Researcher: The target is bacterial 6-carboxy-5,6,7,8-tetrahydropterin synthase.

Target sequence: MILVRKYSFQAARKLTKIAPDHICANLHGHTFHITIRIEGPINKKNDFVMDFYDIDKIFNKSVFNLLDHKYLNDIKGLESPTTENLAKWIWNKLVKKLPILKEVNVFENDVYGCVYKGD

Starting minibinder: QSALSAAPSFTARLIIKLLKLLPEDEQAEPQQEILRKMADVDDDDEEEQESFLAYLQETLAKVVAAVEKRKNQ

Modelled complex:
Amino acid sequence: MILVRKYSFQAARKLTKIAPDHICANLHGHTFHITIRIEGPINKKNDFVMDFYDIDKIFNKSVFNLLDHKYLNDIKGLESPTTENLAKWIWNKLVKKLPILKEVNVFENDVYGCVYKGD
Amino acid sequence: QSALSAAPSFTARLIIKLLKLLPEDEQAEPQQEILRKMADVDDDDEEEQESFLAYLQETLAKVVAAVEKRKNQ
Repeated sequence: MILVRKYSFQAARKLTKIAPDHICANLHGHTFHITIRIEGPINKKNDFVMDFYDIDKIFNKSVFNLLDHKYLNDIKGLESPTTENLAKWIWNKLVKKLPILKEVNVFENDVYGCVYKGD
Repeated sequence: QSALSAAPSFTARLIIKLLKLLPEDEQAEPQQEILRKMADVDDDDEEEQESFLAYLQETLAKVVAAVEKRKNQ
């Protein structure tokens, strides 16, 4: 069974490895839309894989509280905060406490996003 | 991470990998309990981390025994 949980947070960033006249080279804010997918067997005693409260505790401590309303470029590992690097950073923070993690989606809007499944 | 320097995260991942060698009805409850404890343990509390690692080591021994018993059937 695959569980899907969606989150969002707001943060500022600027991209540092692109042409200086590119619009994203300037400081800009985003709402980042995160989806995580986890996979496991259903426990027949309670008919669920994992309590969503436990998933939310892990996400809040490992990701949300570190990123929300922050300047991403000041965060260790996000000095170059592309959507791709953000997806990898979120994966690396979550997988240590959520070993059944299968996928992290990061979308900046309805059009652009990344999917990371681990290396 | 080597087996000699295993953190709770490493031990938990090993247990979950070994649980996949058992029938699903033997995997789900141990996995769910490990994940519940993982969500509750304070990263900055050394006593909680040591207690959690002790729980994981005991659980690992139980899962290894269950896998070994199944191989002998």

Modeller: All structures and effects of sequence changes discussed here are inferred from a model's predictions, not measured.

Researcher: The first round makes Q27L/A28F in the binder's second helix. What happens?

Modeller: It ranks far worse than the start, which remains the running best. Binder Q27 only grazes target P41, while A28 rests against target P41 and N43. The model cannot place the variant reliably, so its contacts are unknown. Phenylalanine may be too bulky for the space alanine occupies.

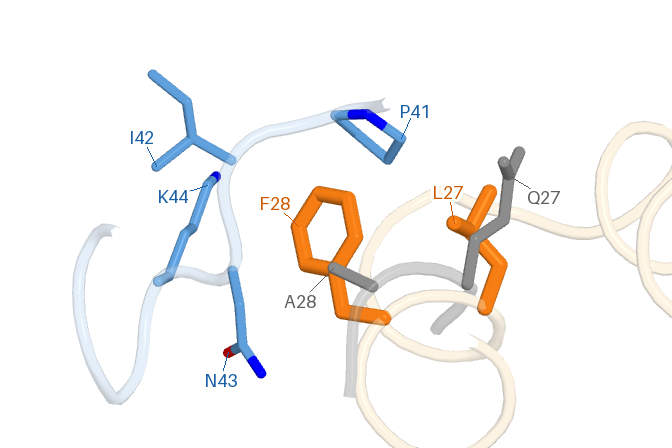
Binder Q27L/A28F near target P41, I42, N43 and K44, with old side chains gray, new ones orange and target residues blue. Here and below, any dashes link polar atoms that lie close in one sampled model; the text counts only contacts that most of the models share.

Researcher: How does I16P/Q27Y/Q31N fare?

Modeller: It is predicted to bind more weakly. Binder P16, in the first helix, keeps contact with target P99 and adds I100, and binder Y27 reaches target P41. But shortening binder Q31 to asparagine leaves it hardly touching target I100, and contacts with target K96, D54 and K57 are lost elsewhere. Proline, which lacks a backbone NH, may also disturb the helix.

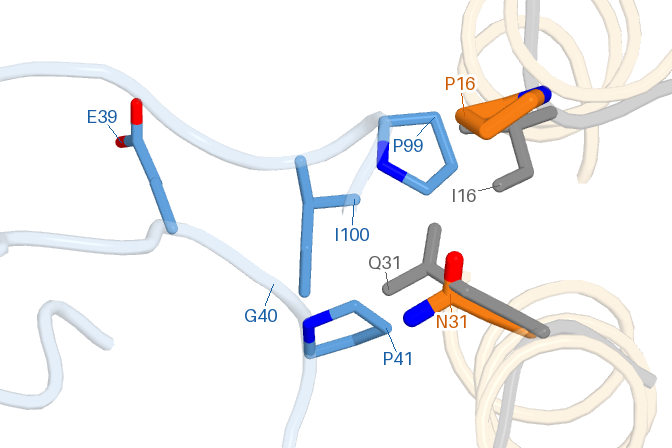
Binder I16P and Q31N beside target P41, P99 and I100.

Researcher: And I16M/E24V/Q31Y?

Modeller: That is far inferior by the score. In the running best, binder I16, E24 and Q31 lie against target P99, P41 and I100 respectively. With all three replaced, no dependable complex emerges, and the responsible replacement cannot be identified.

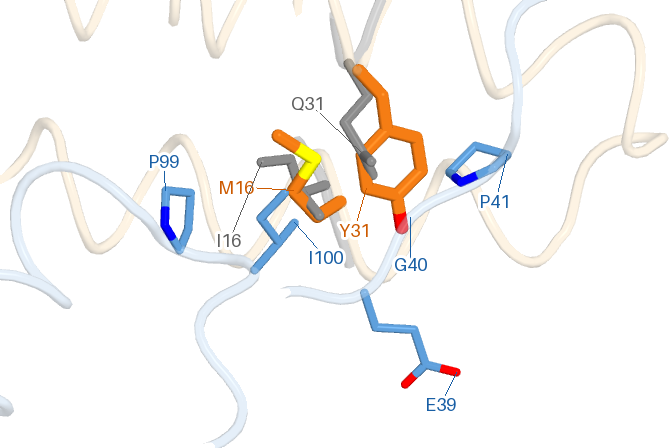
Binder Q31Y and I16M near target P41, P99 and I100.

Researcher: What about L35K/R36K/D43E, in the second helix and the following loop?

Modeller: It is much less likely to bind, by the model, and its placement is uncertain. Binder L35 sits against target M50, P99 and I100, binder R36 against target D54, and binder D43 forms a salt bridge with target K97. Putting lysine's charge into that nonpolar patch is a plausible cost, though the other two replacements could contribute.

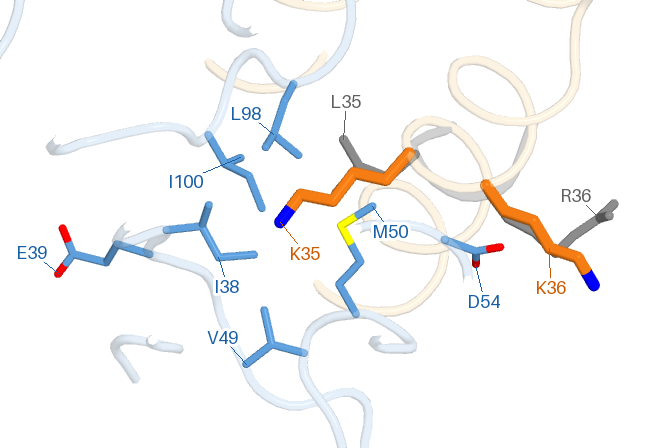
Binder L35K/R36K, laid onto the earlier design's pose, near target M50, D54, L98 and I100.

Researcher: What does M38K/A39M/D40Y do?

Modeller: It ranks much worse, again without a trustworthy arrangement. Binder M38 touches target K97, so a lysine there could meet repulsion. Binder A39 nestles against target D54, K57 and I58, where methionine may not fit. Tyrosine also removes the charge that pairs binder D40 with target K57.

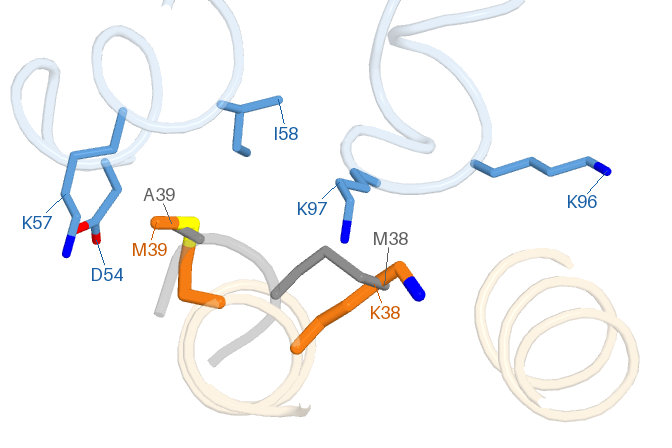
Binder A39M and M38K near target D54, K57, I58 and K97.

Researcher: Next is M38F/V64K.

Modeller: This one is predicted to bind more tightly and becomes the running best. Binder F38 lies against target K97, as methionine did, and a flat ring may suit the hydrocarbon stretch of that lysine. Binder position 64, in the third helix, has no consistent target contact before or after. The contacts alone do not explain the gain, and neither replacement is isolated.

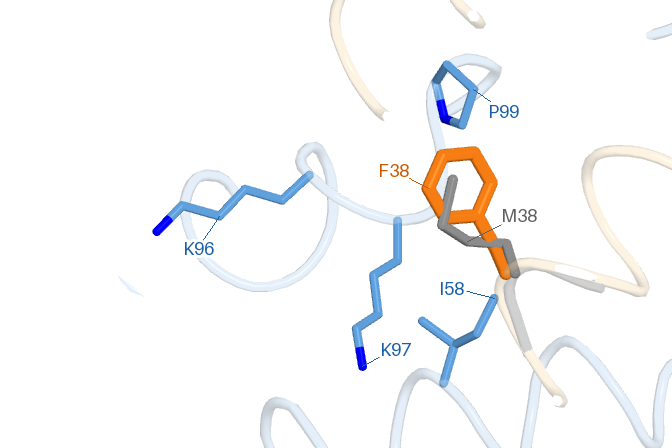
Binder M38F beside target I58, K96, K97 and P99.

Researcher: On that background, how is L35A/F38M/D40N?

Modeller: It is inferior by the score. Binder A35 keeps target M50 but gives up P99 and I100, while binder M38 touches target K97 and P99. Binder N40 trades its salt bridge for hydrogen bonds to target D54 and K57, and binder Q31 gains one to the backbone of target E39. These additions may not make up for the lost packing or the lost ring.

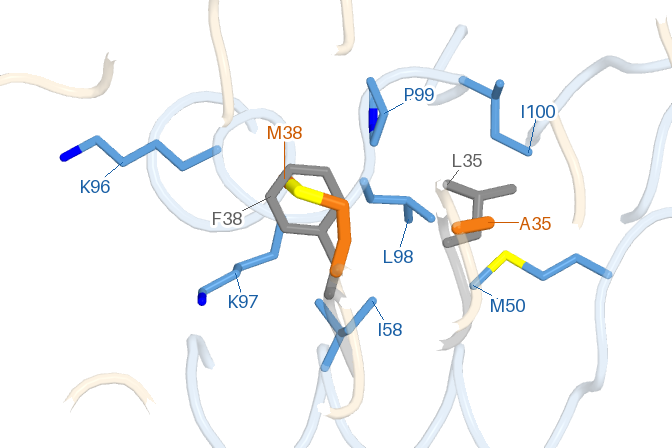
Binder L35A and F38M near target M50, K97, P99 and I100.

Researcher: And A28M/E29D/L35I?

Modeller: The model finds it far less likely to bind, despite several new contacts. Binder M28 adds target I42 and V49, binder D29 keeps the salt bridge to target K45 and hydrogen-bonds to N43, and binder I35 swaps target I100 for L98. Meanwhile, binder I16 loses target I100, and binder Q32 shifts its packing from target F48 to M50. The larger residue at binder position 28 may be nudging the helix out of place.

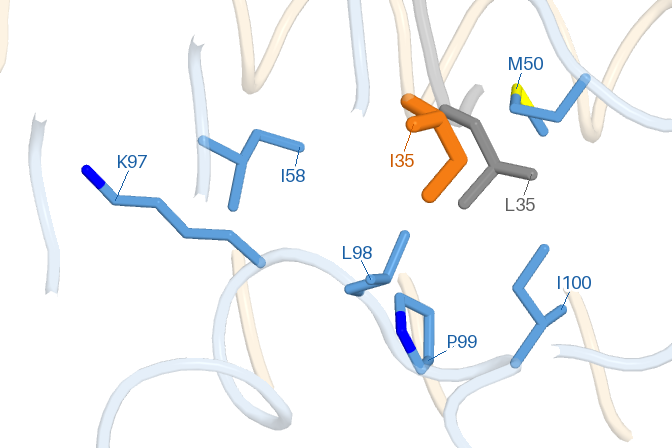
Binder L35I among target M50, L98, P99 and I100.

Researcher: What comes of I16V/L35A/E50A?

Modeller: It ranks better, and all three replacements enter the running best. Binder V16 retains only target P99, and binder A35 only target M50. Binder position 50 stays out of regular contact. Elsewhere, binder Q32 now packs against target V49, while binder F38 reaches target I58 and hydrogen-bonds through its backbone to target K61. Smaller side chains may let the helix settle more snugly. L35A also appeared in a weaker prediction, so its companions seem to matter.

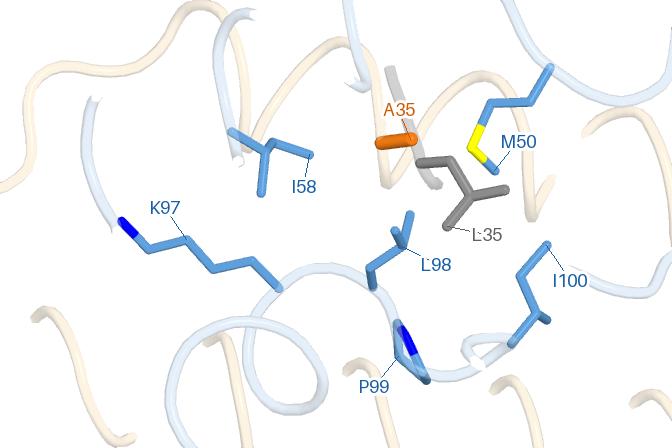
Binder L35A near target M50, I58, P99 and I100.

Researcher: How about Q31E/Q32L?

Modeller: Predicted binding is much weaker, and the model settles on no reliable pose. Binder Q32 normally hydrogen-bonds to target N43 and N46 and to the backbone of target F48 and V49. Leucine's side chain can make none of those bonds, which is a likely cause. Binder E31 also introduces a charge where glutamine met the nonpolar target I100.

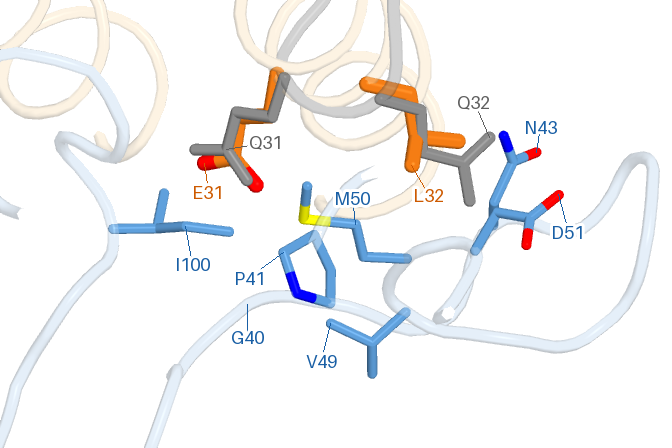
Binder Q32L and Q31E near target N43, V49, M50 and I100.

Researcher: What does the model make of P8A/Q31Y?

Modeller: It is superior by the score and is kept as the running best. Binder Y31 touches target P41 as well as I100, so its ring plausibly spans two nonpolar surfaces. Binder position 8 has no lasting target contact either way, though alanine may steady the first helix. Q31Y fared badly alongside I16M/E24V, which suggests that those companions or the earlier background were the difficulty.

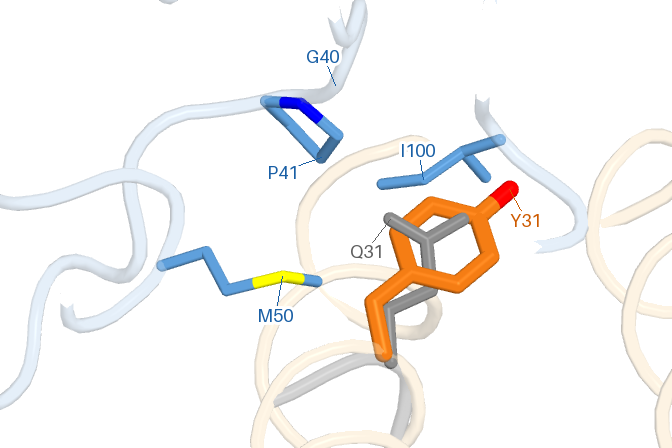
Binder Q31Y beside target G40, P41, M50 and I100.

Researcher: Then A28M/D40W/V41Q?

Modeller: That ranks far worse. Binder M28 adds target G40 and V49, binder W40 replaces the salt bridge with packing on target K57 and a hydrogen bond to D54, and binder Q41 preserves a backbone bond to target K61. However, binder Y31 loses target P41 and binder F38 loses target I58. This fits the idea that bulk at binder position 28 displaces its neighbours, although tryptophan could share the blame.

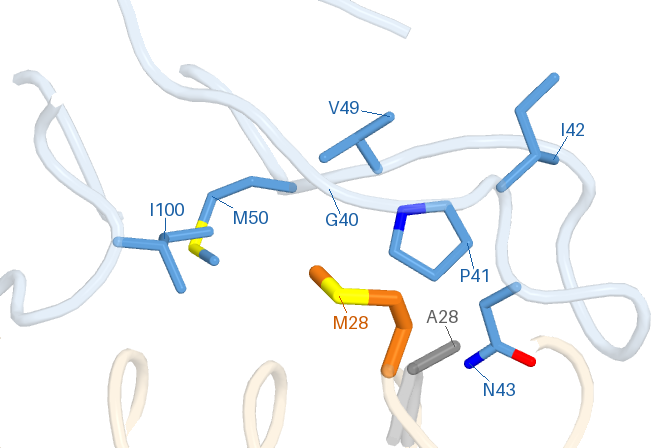
Binder A28M near target G40, P41, N43 and V49.

Researcher: What happens with F10E/E58K, in the first and third helices?

Modeller: The ranking is about the same, so the running best stands. Neither binder position touches the target consistently, before or after, which probably explains the tolerance. Binder R13 loses its contact with target P99 at no evident cost.

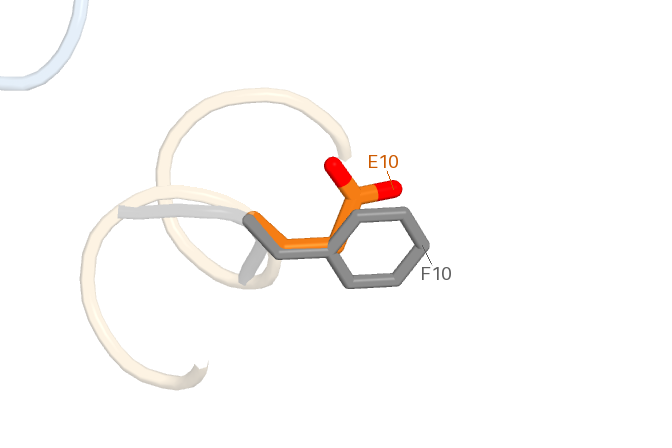
Binder F10E, with no target residue close enough to be drawn.

Researcher: And S9T/F38M/D43S?

Modeller: It is predicted to bind far more weakly. Binder T9 still touches target K96 but lacks serine's hydrogen bond to its backbone. Binder M38 keeps target I58 and K97, yet the backbone bonds from binder positions 38 and 41 to target K61 disappear. Binder S43 gives up the salt bridges to target K61 and K97. Together, this suggests that the hold on these lysines matters.

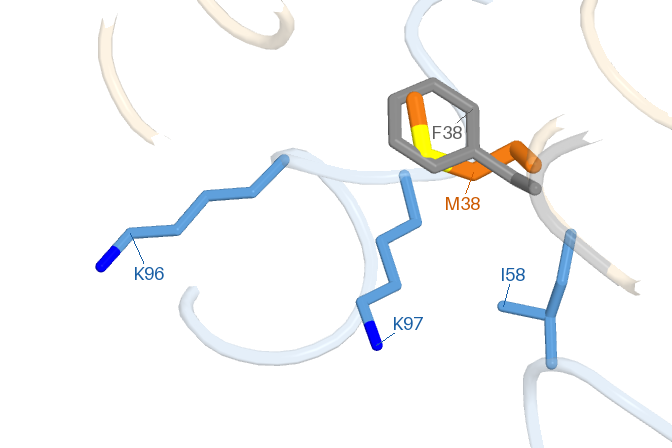
Binder F38M beside target I58, K96 and K97.

Researcher: How does D40N/E58K compare?

Modeller: It is essentially level by the score and is not carried forward. Binder D40 is attracted to target K57 but sits near the like charge of target D54. Neutral asparagine hydrogen-bonds to that lysine, so the lost attraction and the relieved repulsion may cancel. Binder K58 makes no steady contact.

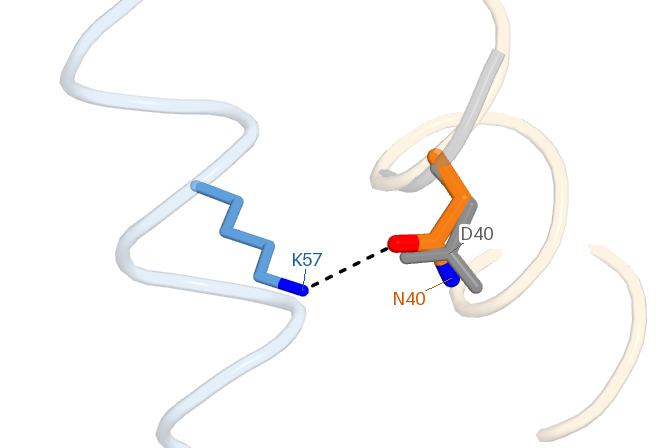
Binder D40N beside target K57.

Researcher: And A3P/D40N?

Modeller: Predicted binding hardly changes, and the running best stays. Binder N40 again exchanges the salt bridge to target K57 for a hydrogen bond. Binder position 3 has no persistent target contact as either residue, and proline is often tolerated near the start of a helix.

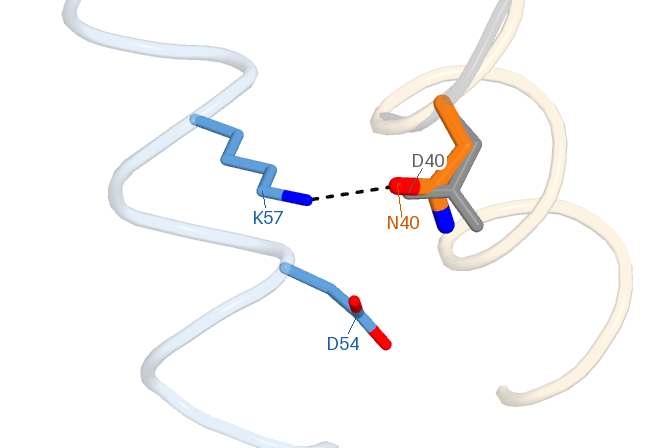
Binder D40N near target D54 and K57.

Researcher: What about F38L/A39H/D43E?

Modeller: It is far less likely to bind, by the model, which cannot dock it with confidence. In the running best, binder F38 and A39 together cover target D54, K57, I58 and K97, and both backbones bond to target K61. Histidine may crowd alanine's site, leucine lacks the ring, and the longer glutamate may misalign binder D43's salt bridges.

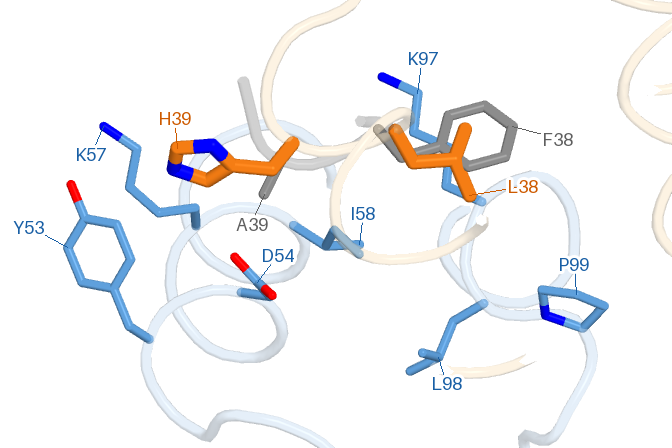
Binder A39H and F38L near target D54, K57, I58 and K97.

Researcher: Which design is best overall?

Modeller: The one carrying P8A/I16V/Q31Y/L35A/M38F/E50A/V64K. It ranks far better than the start, and its predicted interface is confident.

Final sequence: QSALSAAASFTARLIVKLLKLLPEDEQAEPYQEIARKFADVDDDDEEEQASFLAYLQETLAKVKAAVEKRKNQ

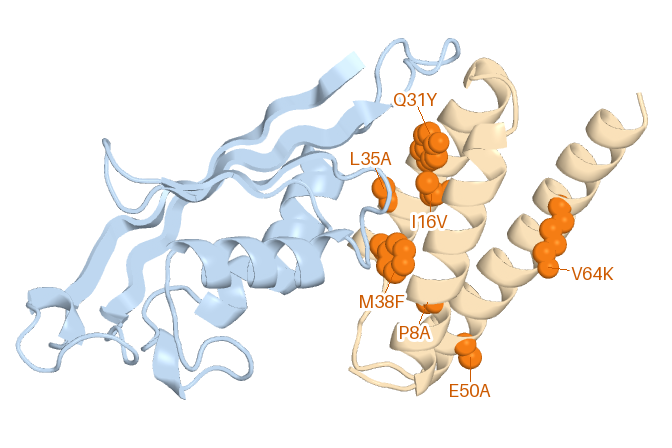
The whole final complex, with the target pale blue, the binder pale orange and side chains that differ from the start as orange spheres.

Researcher: What does this target want from a binder?

Modeller: The predictions favor an interface carried mainly by the binder's second helix and the following loop, though every round combines replacements, so individual roles are inferences. Binder position 32 suits a glutamine that hydrogen-bonds into the target loop from N43 to V49. Aromatic rings suit binder position 31, against target P41 and I100, and binder position 38, against target I58 and K97. Alanine is favored at binder positions 28 and 39, and works at 35 in combination with V16 and A50.

Around that core, the favored design pairs binder E29 with target K45, binder R36 with target D51 and D54, and binder D43 with target K61 and K97. Binder S9 bonds to the backbone of target K96, and binder position 40 accepts aspartate or asparagine.

The predictions argue against bulk at binder positions 28 and 39, a positive charge at 35 or 38, and replacing binder Q32 or D43. They favor a close fit that preserves these interactions over larger side chains that merely touch more of the target.